Mutating a nanobody against a cyanobacterial aspartyl protease

The target is an aspartyl protease from Cyanobacteriota, or possibly one domain of it. The site is built mostly from strands, together with a short helical stretch and some loop residues.

Target sequence: MQGSLGENNELLFEIRLVTTDGIDFTIDAMLDTGFSGWLTLDIQDLDGLDVQYIGTQNMQLATGEEVEFNLYTGSIYFDRQEVNIIIHAALGIPQVLLGRQLLINRRLVVDISSSILTLGETTES

Starting nanobody: QVQLQESGGGLVQAGGSLRLSCTASGRTDSILGMGWFRQAPGKEREFVATVDADDGDTDYADSVKGRFTISRDNAKNTVYLQMNSLKPEDTAVYYCAALAPDPNNPNNVIIYWGQGTQVTVSS

Predicted structure:
Amino acid sequence: MQGSLGENNELLFEIRLVTTDGIDFTIDAMLDTGFSGWLTLDIQDLDGLDVQYIGTQNMQLATGEEVEFNLYTGSIYFDRQEVNIIIHAALGIPQVLLGRQLLINRRLVVDISSSILTLGETTES
Amino acid sequence: QVQLQESGGGLVQAGGSLRLSCTASGRTDSILGMGWFRQAPGKEREFVATVDADDGDTDYADSVKGRFTISRDNAKNTVYLQMNSLKPEDTAVYYCAALAPDPNNPNNVIIYWGQGTQVTVSS
Repeated sequence: MQGSLGENNELLFEIRLVTTDGIDFTIDAMLDTGFSGWLTLDIQDLDGLDVQYIGTQNMQLATGEEVEFNLYTGSIYFDRQEVNIIIHAALGIPQVLLGRQLLINRRLVVDISSSILTLGETTES
Repeated sequence: QVQLQESGGGLVQAGGSLRLSCTASGRTDSILGMGWFRQAPGKEREFVATVDADDGDTDYADSVKGRFTISRDNAKNTVYLQMNSLKPEDTAVYYCAALAPDPNNPNNVIIYWGQGTQVTVSS
């Protein structure tokens, strides 16, 4: 899949969010290799999504601050595949984050000088 | 491929107590969390309680806070739901659930469900 670089060289990949009425909702997610999960959203962005609340998780930010995330299961389309994921949601999340769970068995290629951002399947296993 | 076996349901008078248990087998080392959901007749399945597999953090639906307690044993393959001060509104089929990554596609997560155990609270 092809990604894009944001204005500050953010690593952006397009995802489609599955809603309760079946109308897809396409957004850009910023890759954060420091995030061990699938996806982070602002809790207000969950409205209309087809998700199931499954509890909370405390996560420590790089500042040492602990933040409590609400956890949901839901489906997205990522690289033309529907996957069921865990969504981390809290108030005040300024950017949708894409985490390392979506990189498993994938090859990430980043070349800022050539504006190349791709996520492919591994050719060697 | 996680299998869940619930037990402990039954009939109880209002104000009484029951303890549900759920034992996981199979690929239990991949479990991210376990919990309880319930479904009353004519209603959608609703969240009751969960416990995180890593840090043991717990969470509860508002309707059961202070009355229900989820816990794990030291074996980490069994969770319990202690239900105290039961009300007729707690009558439902209670399902154990476990979350784990799909072994065939680790980008995907699977929710495994138990068979359900009936809890009936009579007035």

Every structure and outcome here is computed, and none comes from a laboratory measurement. Residues are numbered sequentially along each chain, not by an antibody scheme. All mutations are in the nanobody, whose binding loops are CDR1, CDR2 and CDR3. Each trial is compared with the parent, the best design so far, and its mutations are discarded unless the variant becomes the new parent.

Problem: What does V109A, in CDR3, do to predicted binding?

Solution: The variant is predicted to bind far more weakly. Valine lies against target N84 and I85 while its backbone hydrogen-bonds to N84. With alanine, the nanobody cannot be placed reliably, which suggests that the branched side chain helps seat the loop.

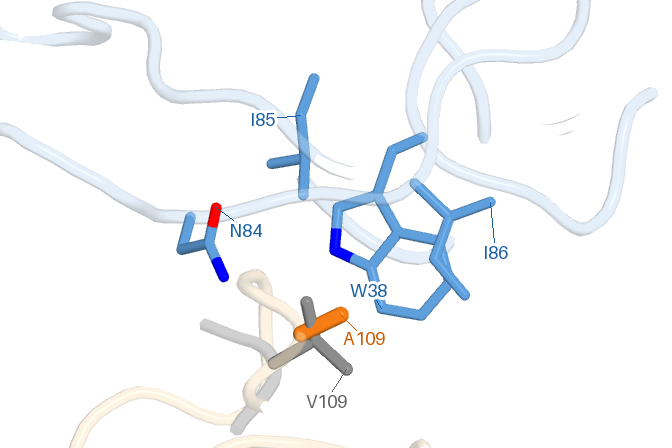
V109A overlaid on the parent's pose near target W38, N84 and I85, with the old side chain gray, the new one orange and target residues blue. Throughout, dashed lines are the polar contacts of just the one model drawn; some don't hold up in repeat predictions, and the text doesn't count them.

Problem: How do T50I and D59E fare together in CDR2?

Solution: Predicted affinity is much lower. T50 touches target I54 and hydrogen-bonds to its backbone, while D59 bonds to target Y53 and rests on G55. Isoleucine has no hydroxyl and only grazes I54, and the longer glutamate finds no lasting partner. Either loss could be responsible.

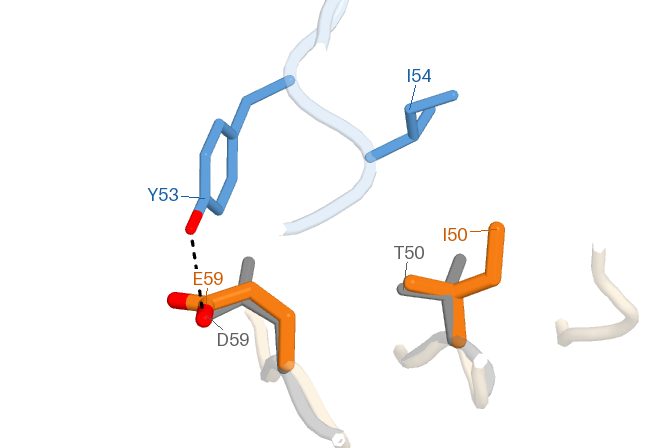
T50I and D59E near target Y53 and I54, with the parent overlaid on the new pose.

Problem: What follows from P106E in CDR3?

Solution: This design is predicted to bind more weakly. Both proline and glutamate contact target I104, and binder N108 gains packing against target N84, so the contacts do not explain the decline. Proline's rigid ring may help shape the loop.

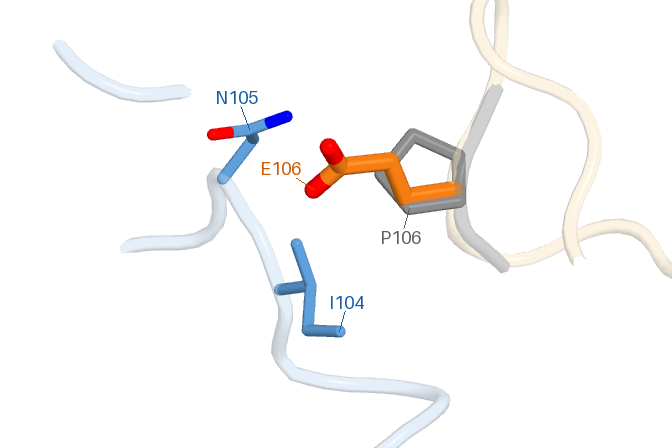
P106E beside target I104 and N105.

Problem: How does N107K, also in CDR3, compare with the parent?

Solution: Predicted affinity falls sharply. N107 hydrogen-bonds to the backbone of target Q101 and I104, touches L102, and bonds through its own backbone to target W38. The lysine variant has no dependable pose, perhaps because a long, charged chain cannot replace a compact amide here.

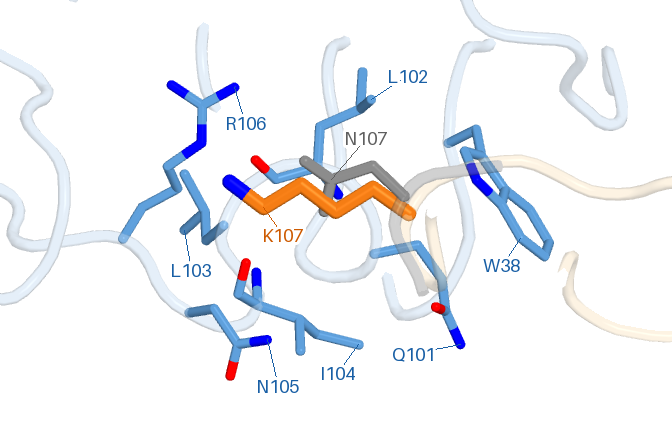
N107K overlaid on the parent's pose near target W38 and Q101 through R106.

Problem: What happens with D59S in CDR2 and V109S in CDR3?

Solution: The pair is predicted to bind much more weakly. In the parent, D59 bonds to target Y53 and V109 lies against target N84 and I85, but the variant's placement is uncertain. Losing valine's hydrophobic bulk is a plausible cause, given V109A, though this trial cannot separate the mutations.

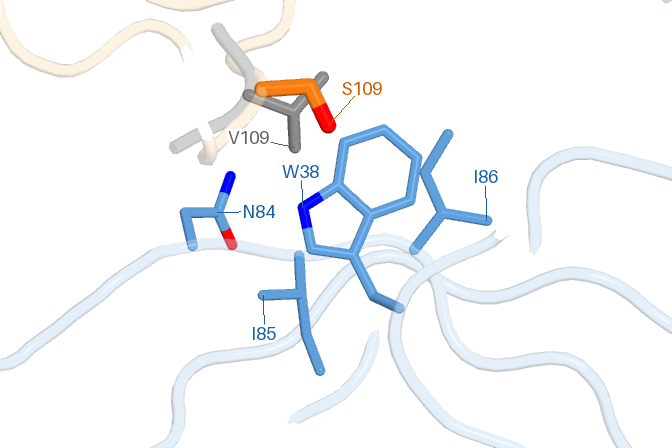
V109S overlaid on the parent's pose near target W38, N84, I85 and I86.

Problem: What is the effect of D52S in CDR2 with N105Q in CDR3?

Solution: Predicted affinity is far lower. Binder D52 only brushes target Q57, as binder N105 does target Q81 and V83, and neither replacement keeps a steady contact. Elsewhere, L32 leaves target W38 and N107 loses target Q101 and L102, so the harm may come indirectly through loop shape.

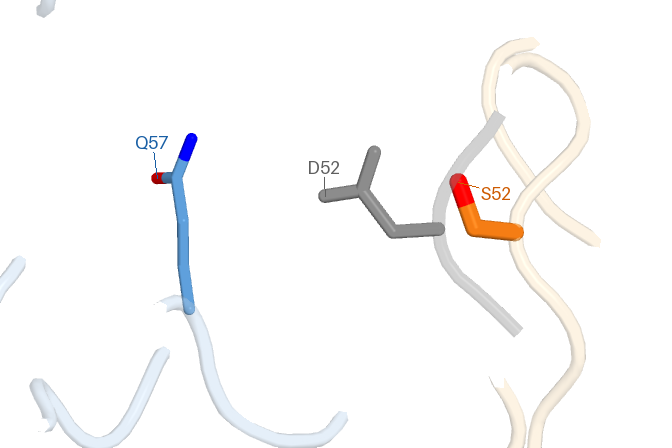
D52S beside target Q57.

Problem: How does CDR2 respond to D52Y with D57S?

Solution: Much weaker binding is predicted. The aspartates lightly touch target Q57 and N58. In the variant, Y52 lies against target W38 and Q101, S57 skims Q101, and the nanobody sits differently. The aromatic contacts therefore belong to another arrangement and do not simply add to the parent's.

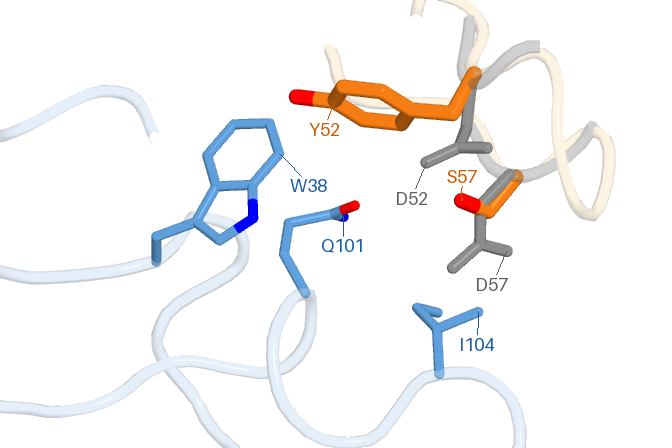
D52Y and D57S near target W38, Q101 and I104, with the parent overlaid on the new pose.

Problem: What do N107Q and V109H do together in CDR3?

Solution: They lower predicted affinity greatly. The parent's residues hydrogen-bond to target W38, N84, Q101 and I104, whereas no reliable pose emerges for the variant. Glutamine may hold its amide too far out, and histidine may be too polar for valine's place.

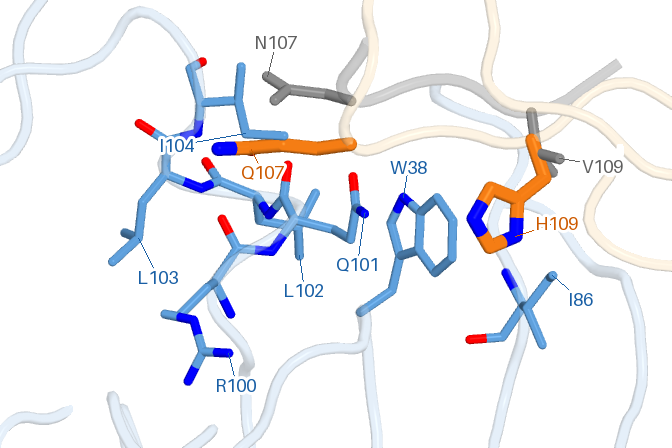
N107Q and V109H overlaid on the parent's pose near target W38, I86 and R100 through I104.

Problem: How does N107S fare in CDR3?

Solution: It is predicted to bind far more weakly. Serine keeps the contacts with target W38, Q101 and L102 but loses the bond to the I104 backbone, and binder L32 parts from W38. A short hydroxyl apparently cannot bridge the groups that asparagine's amide reaches.

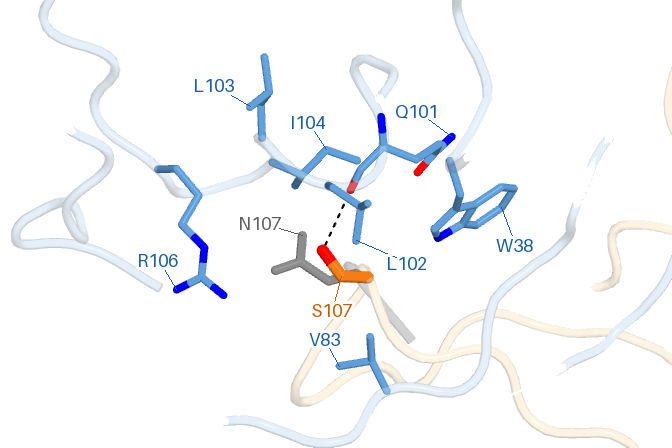
N107S among target W38, Q101, L102 and I104.

Problem: What follows from G33Y in CDR1?

Solution: The variant is predicted to bind more tightly and becomes the parent. Glycine makes no lasting contact, whereas tyrosine lies against target L71 and I86. Its ring probably covers a hydrophobic patch that glycine leaves unused.

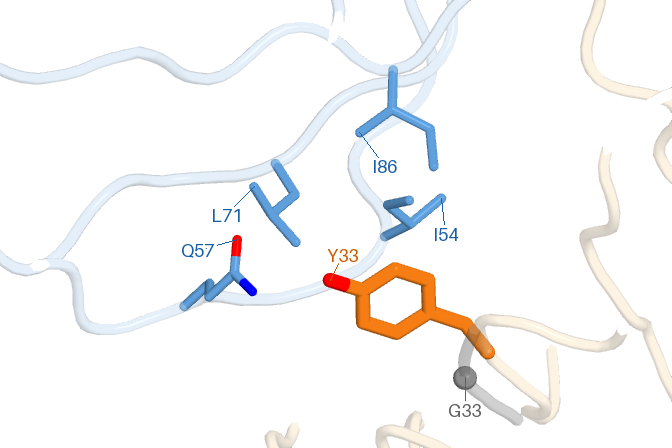
G33Y near target I54, Q57, L71 and I86.

Problem: How does N108S in CDR3 compare with this parent?

Solution: Predicted affinity is about the same, so the parent keeps N108. Serine preserves the hydrogen bond to the backbone of target N84 but gives up contact with V83. Packing elsewhere shifts too, with losses at target W38, I54 and I86 and a gain at N84. A small polar residue seems sufficient here.

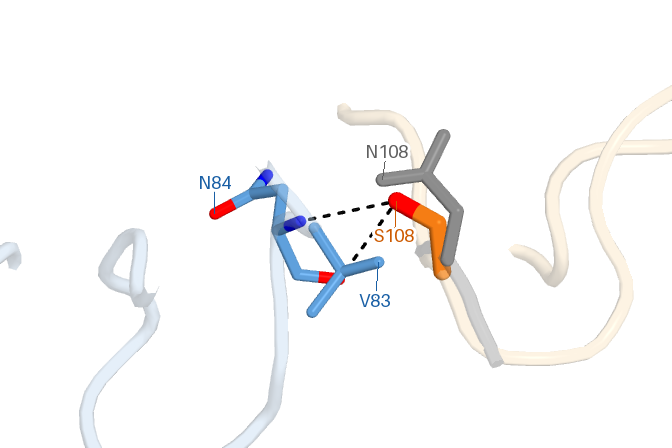
N108S beside target V83 and N84.

Problem: What happens with N107F and V109A in CDR3?

Solution: Binding is predicted to be much weaker. Phenylalanine touches target V83 and L102, but its ring cannot make asparagine's hydrogen bonds to target Q101, I104 and, in this parent, R106. Alanine retains its packing and backbone pairing but loses another bond to target N84. Both mutations may contribute.

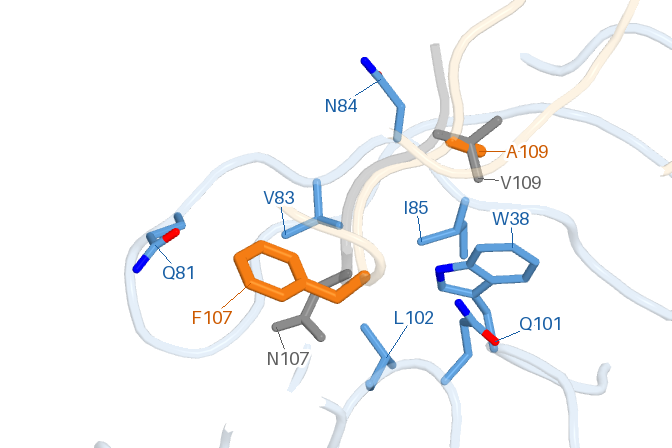
N107F and V109A among target W38, V83, N84, I85 and L102.

Problem: What does L32T do in CDR1?

Solution: Predicted affinity is lower. Leucine rests against target W38, while threonine only grazes target I86. The shorter, more polar side chain is probably a poorer partner for the tryptophan ring.

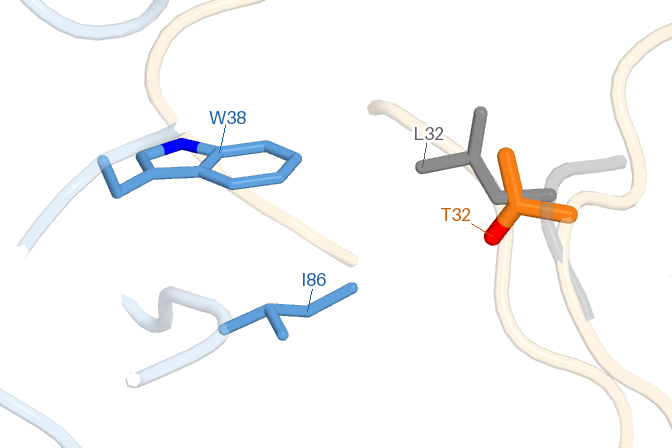
L32T near target W38 and I86.

Problem: How do D59S in CDR2 and I111T in CDR3 fare together?

Solution: Predicted affinity is higher, and both join G33Y in the new parent. Serine stays against target G55 and trades aspartate's bond to target Y53 for one to the T56 backbone. Threonine gives up isoleucine's contact with target T73, and binder L32, L99 and P106 also lose contacts. The new bond may help, but the contacts explain the gain poorly and neither mutation is tested alone. The result does point toward V109S as the trouble in the earlier pairing with D59S.

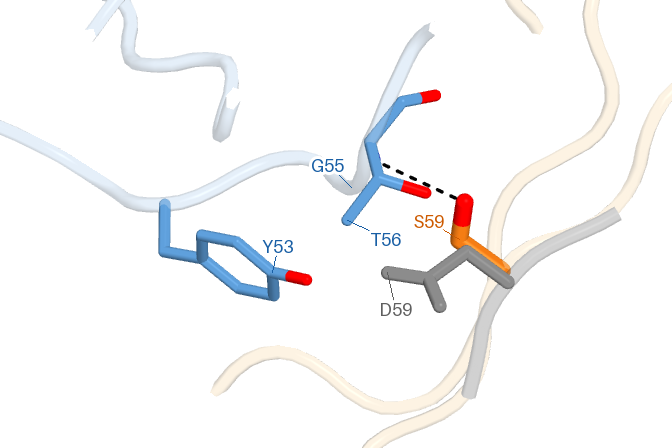
D59S beside target Y53, G55 and T56.

Problem: What is the effect of L99M with V109Y in CDR3?

Solution: The variant is predicted to bind far more weakly. Methionine touches target I54 in place of leucine's partners, T73 and I86. Tyrosine keeps the backbone pairing with target N84 and spreads onto T73, N84 and I85. Despite some gains elsewhere, binder T50 and N108 lose packing, so the added bulk may disturb the fit.

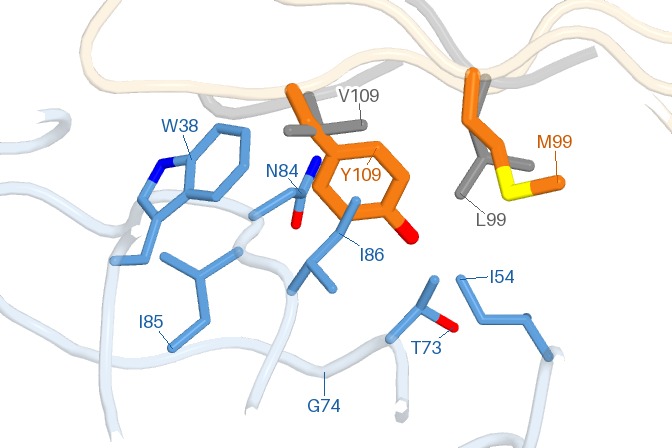
L99M and V109Y among target W38, I54, T73, N84 and I86.

Problem: How does N108E in CDR3 compare with the parent?

Solution: Weaker binding is predicted. Glutamate keeps asparagine's contacts with target V83 and N84, but amid gains elsewhere, neighboring N107 loses its bond to target R106. That loss or the added charge may matter, though the contacts leave the cause unclear.

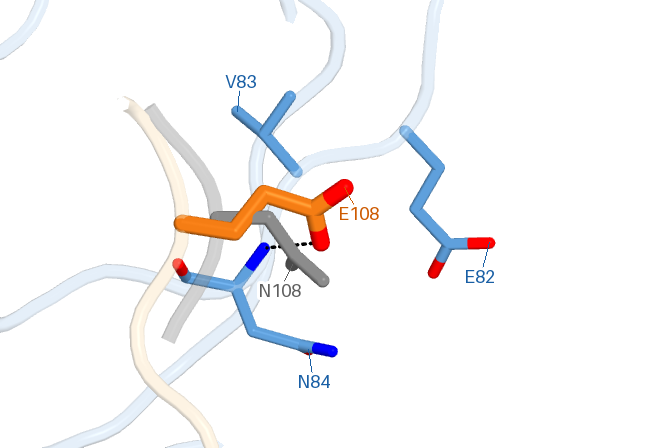
N108E beside target E82, V83 and N84.

Problem: What follows from S59N in CDR2 with N105H in CDR3?

Solution: Predicted affinity drops steeply. N59 keeps serine's contacts and adds more with target T56, while H105 loses asparagine's faint touch on target Q81 and V83. Meanwhile, binder N107 loses its bonds to target Q101, I104 and R106. Both trials that alter binder N105 disturb N107, hinting that it supports the loop, although neither isolates it.

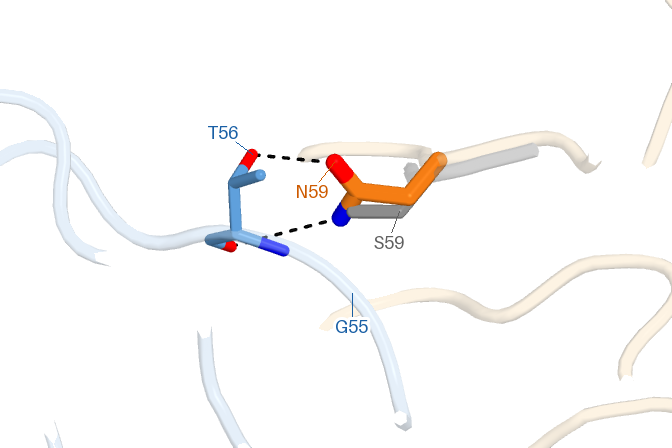
S59N beside target G55 and T56.

Problem: What does V109I do in CDR3?

Solution: Predicted affinity is essentially unchanged, and valine stays. Isoleucine keeps the contact with target W38 and the backbone pairing with N84, adding packing on target N84, I85 and I86. A similar branched hydrophobic residue seems to fit, with no evident benefit from the extra contact.

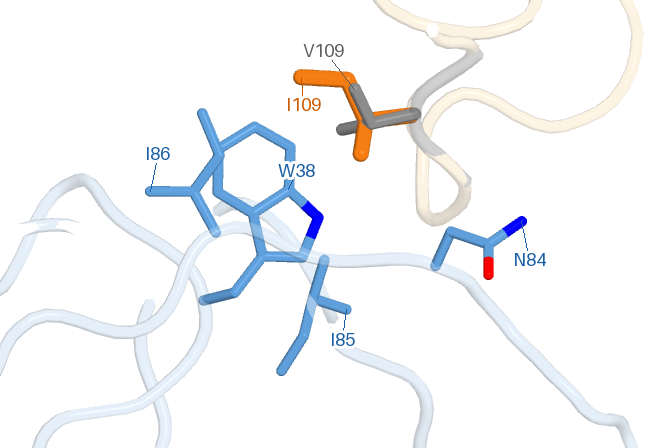
V109I among target W38, N84, I85 and I86.

The best design overall carries G33Y, D59S and I111T. It is predicted to bind much more tightly than the starting nanobody, and its interface is modelled with confidence.

Final sequence: QVQLQESGGGLVQAGGSLRLSCTASGRTDSILYMGWFRQAPGKEREFVATVDADDGDTSYADSVKGRFTISRDNAKNTVYLQMNSLKPEDTAVYYCAALAPDPNNPNNVITYWGQGTQVTVSS

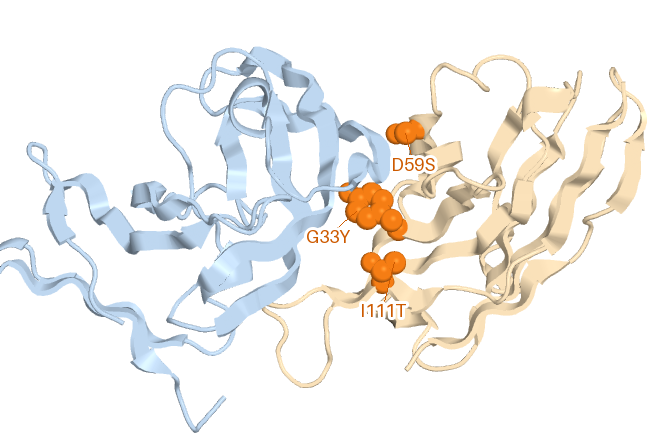
The final complex, with the target pale blue, the nanobody pale orange and the side chains from G33Y, D59S and I111T as orange spheres.

The predictions favor a binder anchored by CDR3. Position 107 calls for asparagine, bonding to the backbone of target Q101 and I104. Position 109 suits valine or isoleucine, lying against target W38 while its backbone pairs with N84. Proline is preferred to glutamate at 106, and 108 accepts asparagine or serine.

Around that anchor, the predictions favor tyrosine at 33 over target L71 and I86, leucine at 32, and serine at 59 together with threonine at 111. Binder F37, F47 and T50 line target Q52 through I54, and binder L99 meets target T73 and I86, though none is tested alone.

They argue against replacing binder N107, shrinking V109, or placing glutamate at 106 or 108. On the less direct evidence of paired mutations, they also discourage polar or aromatic residues at 109 and changes to binder D52 and N105, even though those two hardly reach the target.